The site on this cytochrome b5 heme-binding domain-containing protein from Streptophytina poses a mixed chemical problem. A binder has to cover aromatic rings, a methionine and a glycine-proline loop with nonpolar side chains while also accommodating several lysines.

Target sequence: MAYARVGNITAGELKKFDGSDPTLPVCVAIRGKVYNVSSATNFYGPGGPYAVFAGKDASRGLAKMSTKPDEVSGPLDDLSEKEMTTLLDWEKKFSDKYPVVGGIVSSG

Starting design, a 71-residue minibinder: SNNMTKDELIKELYRLADKINKGESERKVLRMTRALRRIGEIDPKVADRLTKVFMQVMLDNMDKEDVDDDD

Co-folded model of the target and the binder:
Amino acid sequence: MAYARVGNITAGELKKFDGSDPTLPVCVAIRGKVYNVSSATNFYGPGGPYAVFAGKDASRGLAKMSTKPDEVSGPLDDLSEKEMTTLLDWEKKFSDKYPVVGGIVSSG
Amino acid sequence: SNNMTKDELIKELYRLADKINKGESERKVLRMTRALRRIGEIDPKVADRLTKVFMQVMLDNMDKEDVDDDD
Repeated sequence: MAYARVGNITAGELKKFDGSDPTLPVCVAIRGKVYNVSSATNFYGPGGPYAVFAGKDASRGLAKMSTKPDEVSGPLDDLSEKEMTTLLDWEKKFSDKYPVVGGIVSSG
Repeated sequence: SNNMTKDELIKELYRLADKINKGESERKVLRMTRALRRIGEIDPKVADRLTKVFMQVMLDNMDKEDVDDDD
């Protein structure tokens, strides 16, 4: 089945895919790849346990096993080896379960 | 329920984590979420520490199909 592509988008554009608009997919970015997590809206949609990641680059939060809003972000320079391993474990699980529908680009 | 203490909520969280690791349902994950939020209302620092438990359960079980929910 073909999944709708969202294309190469900025972090700002990613924010609209947070589940607030039911006509749009719910998306989470991990290490520059945008995943469509709409099959799991009970987890990522409003009120869900991972709603904080929806429409966000979740890389740092997943690496740190954290849902704190100030840790849901992209920077990874300071991750320990253990935190990077954790992030790669999450990335593998997302890639096995959810389609990649785009990528994150720097604003222009 | 509304009257559970922090200790009762923590016990419920670990009970649900064990069931989810044995292939239990999406409904139990949502109950974990509610328990963790209730703990956060009472003691945010404890809730922050228990978030790792929740996320580890999710990481370990993310590739599993829901299993019938015979509690």

All structures and outcomes come from computing and comparing modelled interfaces, not from measurement. Target residues are always marked as such, and all others belong to the binder.

At the start, binder helix 2 lies against target N42, F43 and P49. Helix 3 sets M55 among target F53, L62, M65, S66 and W90, and the following loop puts M62 against target W90, F94 and Y98. Each round modifies the running best and is compared with it.

Round 1 tries M55L, and the interface is predicted to bind no differently. Leucine keeps target M65, S66 and W90 but no longer reaches target F53 and L62, so those two contacts seem dispensable. Methionine stays.

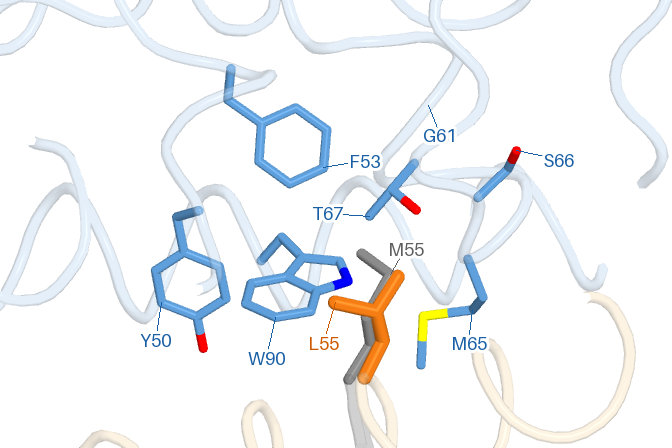
M55L, with the old side chain in gray, the new one in orange and target residues including F53, M65 and W90 in blue. Dashes in these pictures mark polar contacts in a single prediction; the description keeps to bonds found in a majority of the models.

Following D48W+L59G in round 2, the binder is expected to hold the target far less tightly. D48 on helix 3 had a salt bridge to target K68, and L59 lay against target D89, W90 and K93. The variant cannot be placed reliably, so its contacts are unknown. Losing either the charge pair or the nonpolar cover could be responsible, and both changes are dropped.

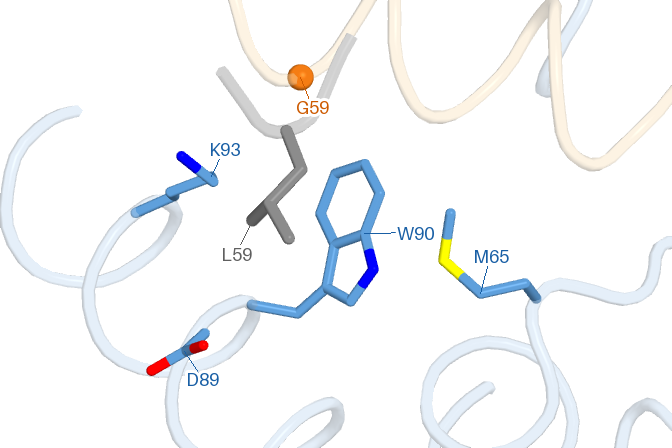
L59G beside target D89, W90 and K93.

In round 3, the V29A+L30F variant is predicted to bind about as well. On helix 2, alanine still meets target F43, while phenylalanine spreads over target N42, G48 and P49 where leucine only grazed the asparagine. The added contact brings no net benefit, and neither change is kept.

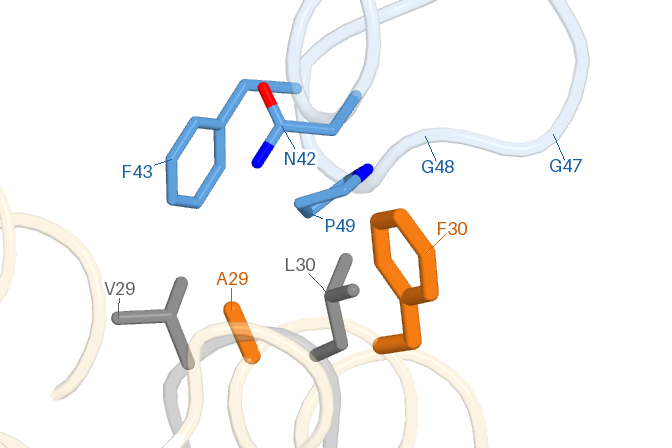
V29A+L30F beside target N42, F43, G48 and P49.

For L13F+T33F in round 4, the computed call is improved binding. Threonine touched only target P49, whereas F33 covers target G48 too, and L30 now reaches the proline. A flat ring plausibly suits a glycine-proline loop, whose backbone lies exposed. Position 13 on helix 1 has no lasting target contact either way, though its share is not isolated. This variant becomes the running best.

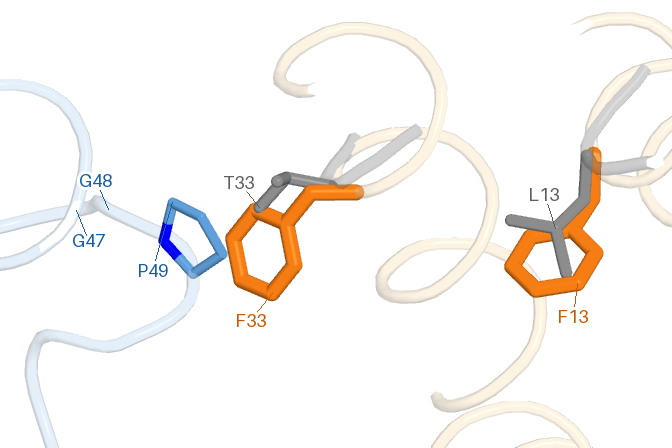
L13F+T33F with target G47, G48 and P49.

If F33D+M55I is introduced, as in round 5, predicted binding weakens. Aspartate loses target G48 and puts a charge against the nonpolar target P49. Isoleucine trades target F53 and L62 for target T67, and E26 loses its hydrogen bond to target N42. Either change may carry the cost, and the pair is discarded.

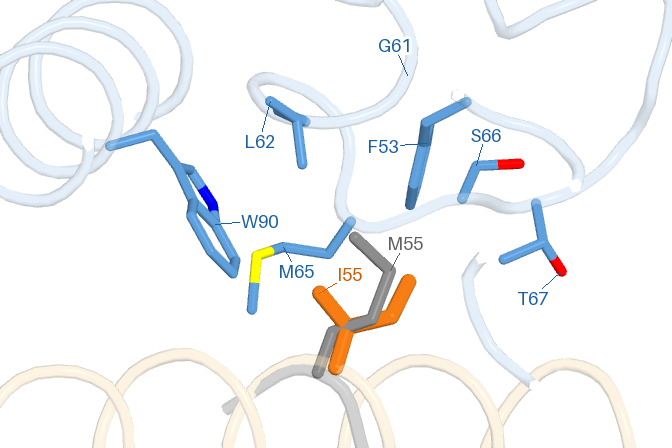
M55I among target F53, L62, M65, T67 and W90.

According to the model, F33L+D63E in round 6 decreases binding. Leucine holds target P49 but gives up target G48, while glutamate preserves the loop's salt bridge to target K93. The missing ring looks the likelier cause, and the running best stands.

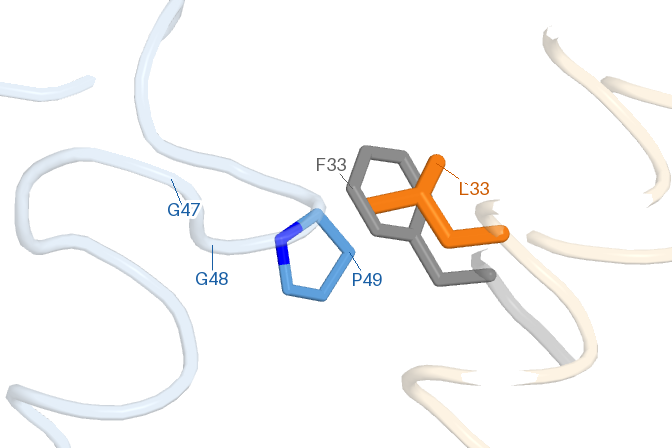
F33L beside target G47, G48 and P49.

With E65P in round 7, the modelled interface binds much as before. Neither side chain at this loop position settles against the target, which probably explains the indifference. The change is not kept.

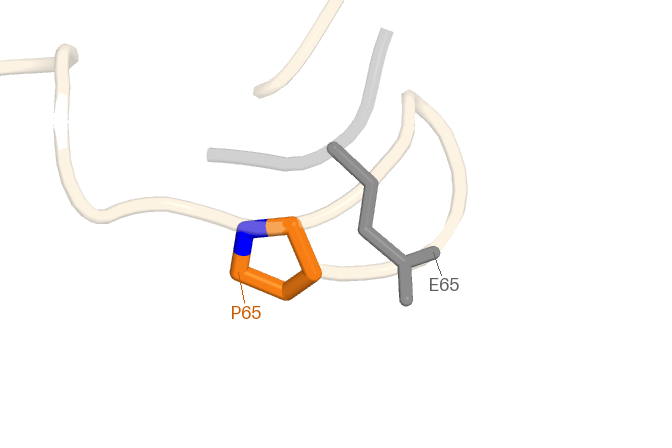
E65P, with no target residue near enough to be drawn.

After F33I+L59V in round 8, the binder is predicted to bind less tightly. Isoleucine exchanges target G48 for target F43, and the shorter valine keeps target W90 but loses target D89 and K93. E26 also comes away from target N42 and F43. With losses on both helices, the cause cannot be assigned, and both changes are dropped.

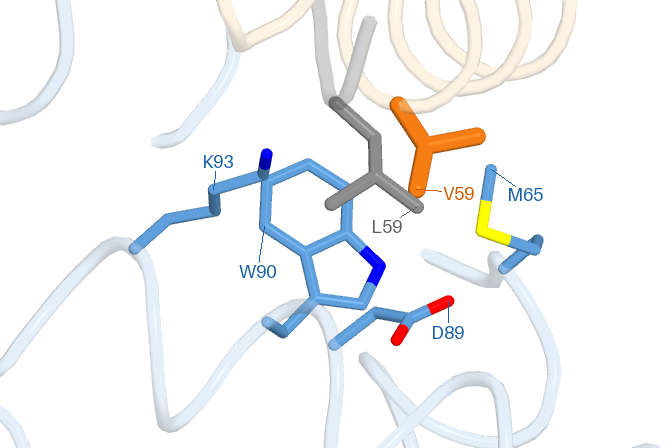
L59V beside target D89, W90 and K93.

The R37L variant of round 9 is computed to bind about equally well. Arginine on helix 2 only brushes target G47 and leucine finds no stable partner, so little seems to be at stake. R37 stays.

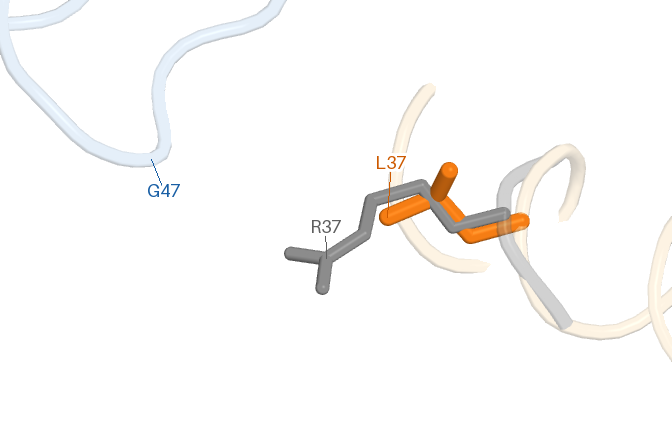
R37L near target G47.

Round 10 brings F33Y+M55A, and the prediction is weaker binding. Tyrosine covers target G48 and P49 as phenylalanine does, but alanine retains only target M65 from the cluster around methionine. The vacated nonpolar space is the probable cost, although an effect of the tyrosine hydroxyl cannot be excluded. Neither change carries forward.

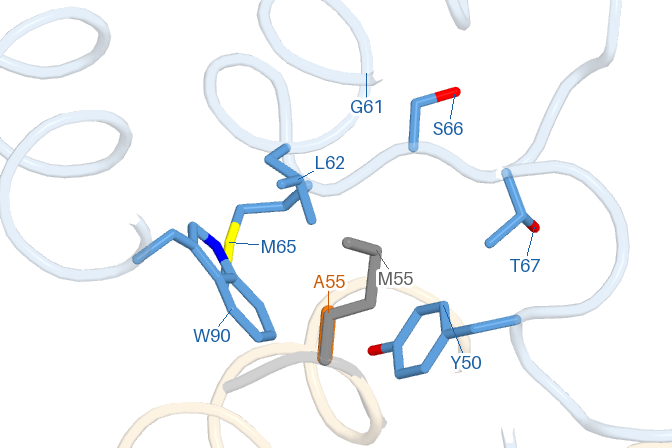
M55A among target Y50, L62, M65 and W90.

When E24K+Q56R is introduced in round 11, binding is expected to improve. Arginine rests on target M65 just as glutamine did. Loop position 24, previously free of the target, now places a positive charge near target K97, which would ordinarily be unfavorable. These contacts do not explain the gain. Both changes enter the running best.

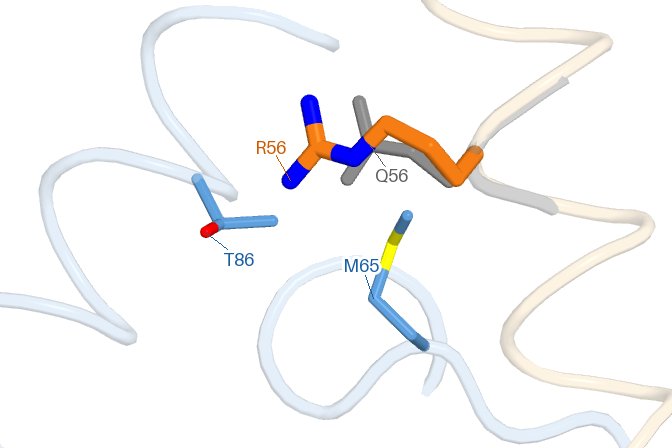
Q56R beside target M65 and T86.

In the model, F33L+K52E in round 12 sharply decreases binding. Leucine again loses target G48, and L30 slips off target P49. Glutamate stays against target M65 but cannot donate the hydrogen bond that K52 gave to the backbone of target K64. The drop is larger than in round 6, which suggests that K52 matters, though the backgrounds differ. The pair is rejected.

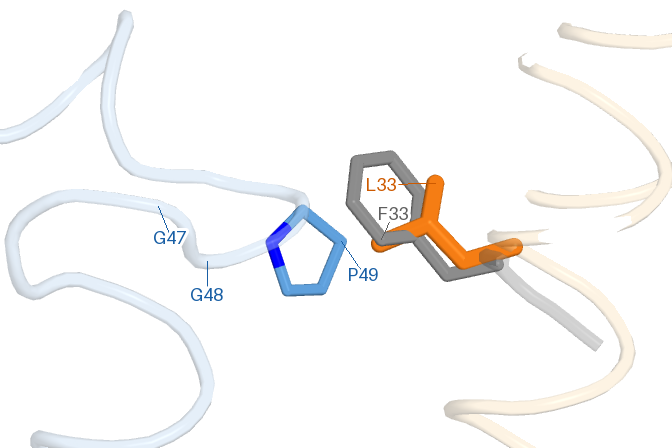
F33L shown with target G47, G48 and P49.

For the L59H+D63E variant of round 13, predicted binding is little different. Histidine loses target D89 but lies against target W90 and K93 and keeps the backbone hydrogen bond to that lysine, so its ring may provide comparable cover. Glutamate loses the salt bridge to target K93 and approaches the like-charged target D96. The running best is unchanged.

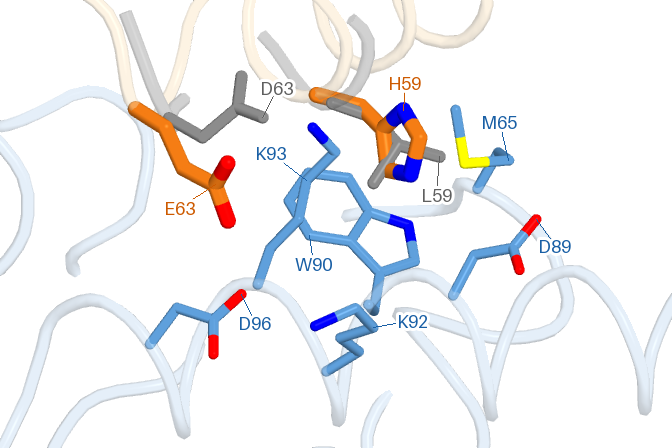
L59H+D63E beside target D89, W90, K93 and D96.

Following V29A alone in round 14, the binder is predicted to bind more tightly. Valine pressed on target F43, whereas alanine hardly reaches it. L30 gains target N42, while M62 loses a backbone hydrogen bond to target K97. A smaller side chain may let helix 2 settle better, a benefit perhaps hidden in round 3 by L30F or the earlier background. V29A joins the running best.

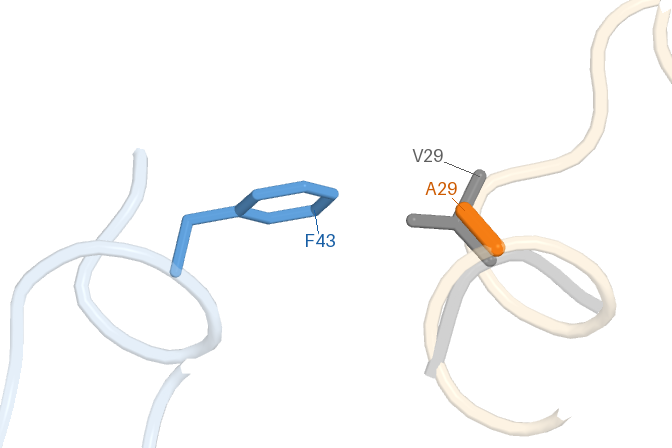
V29A beside target F43.

In round 15, the M62Q variant is modelled as binding worse. Methionine contacts target W90, K93, F94, K97 and Y98, while glutamine keeps only target K93. The two side chains are similar in length, so the likely problem is a polar amide in an aromatic niche. M62 stays.

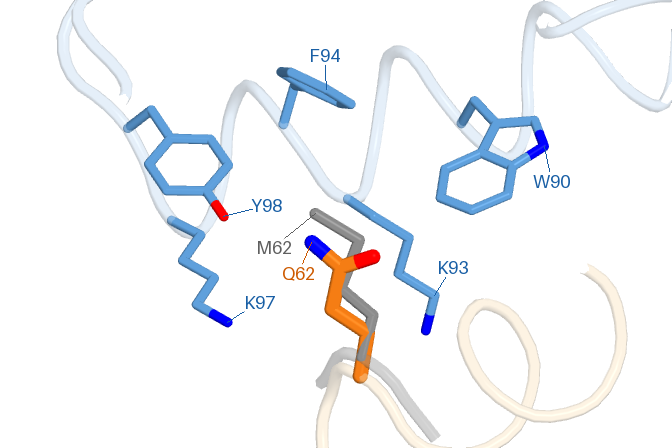
M62Q among target W90, K93, F94, K97 and Y98.

For F33W+F54S in round 16, the computed call is weakened binding. Tryptophan still covers target G48 and P49. F54 on helix 3 lay on target P49 and Y50, but serine only skims the tyrosine. Losing that ring is a reasonable explanation, though tryptophan's bulk may contribute. Both changes are dropped.

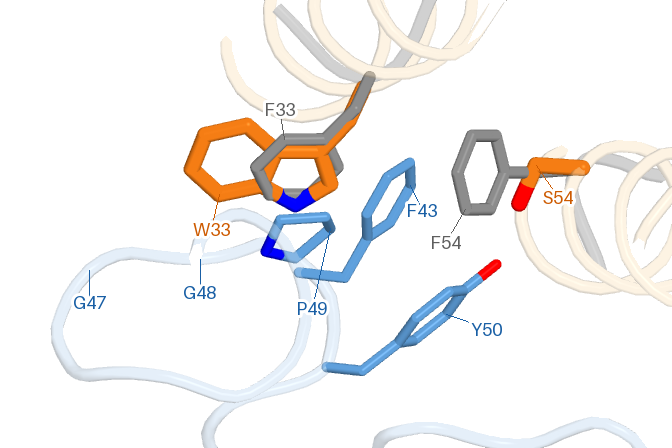
F33W+F54S beside target F43, G48, P49 and Y50.

If R37M is introduced, as in round 17, predicted binding stays about the same. In the running best, arginine hydrogen-bonds to the backbone of target G47, while methionine makes no lasting contact. That bond appears to be worth little, and the change is not kept.

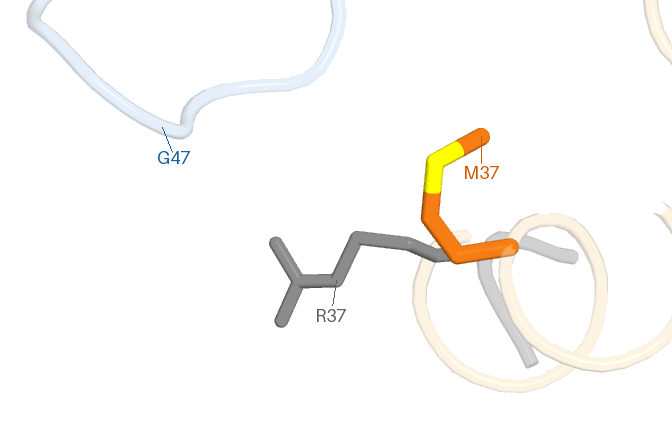
R37M near target G47.

The overall best is the round 14 design, carrying L13F+E24K+V29A+T33F+Q56R. It is predicted to bind far better than the start, and its interface is modelled with confidence.

Final sequence: SNNMTKDELIKEFYRLADKINKGKSERKALRMFRALRRIGEIDPKVADRLTKVFMRVMLDNMDKEDVDDDD

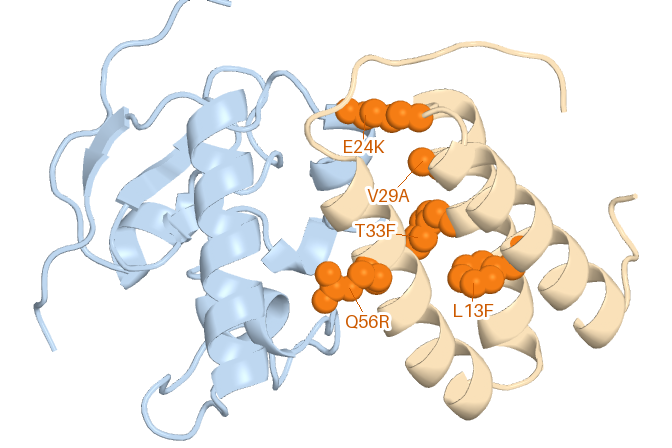
The final complex, with the target in pale blue, the binder in pale orange and side chains that differ from the start as orange spheres.

The predictions favor a binder that covers this target's glycine-proline loop and its nonpolar clusters together. They prefer phenylalanine at 33 over target G48 and P49, with F54 on target P49 and Y50 and a small alanine at 29 beside target F43. Around target W90 they favor methionine at 62, methionine or leucine at 55, and a side chain about the size of leucine or histidine at 59. Among the polar contacts, D48 facing target K68 and K52 reaching the backbone of target K64 look worth keeping, though neither is tested alone. F13, K24 and R56 come from improving pairs with their individual roles unresolved, and positions 37 and 65 tolerate the changes tried.

The clearest thing to avoid is a polar replacement such as glutamine at 62. On the less direct evidence of paired changes, the predictions also disfavor non-aromatic residues at 33, small side chains at 54, 55 or 59, and removing or reversing the charges at 48 and 52.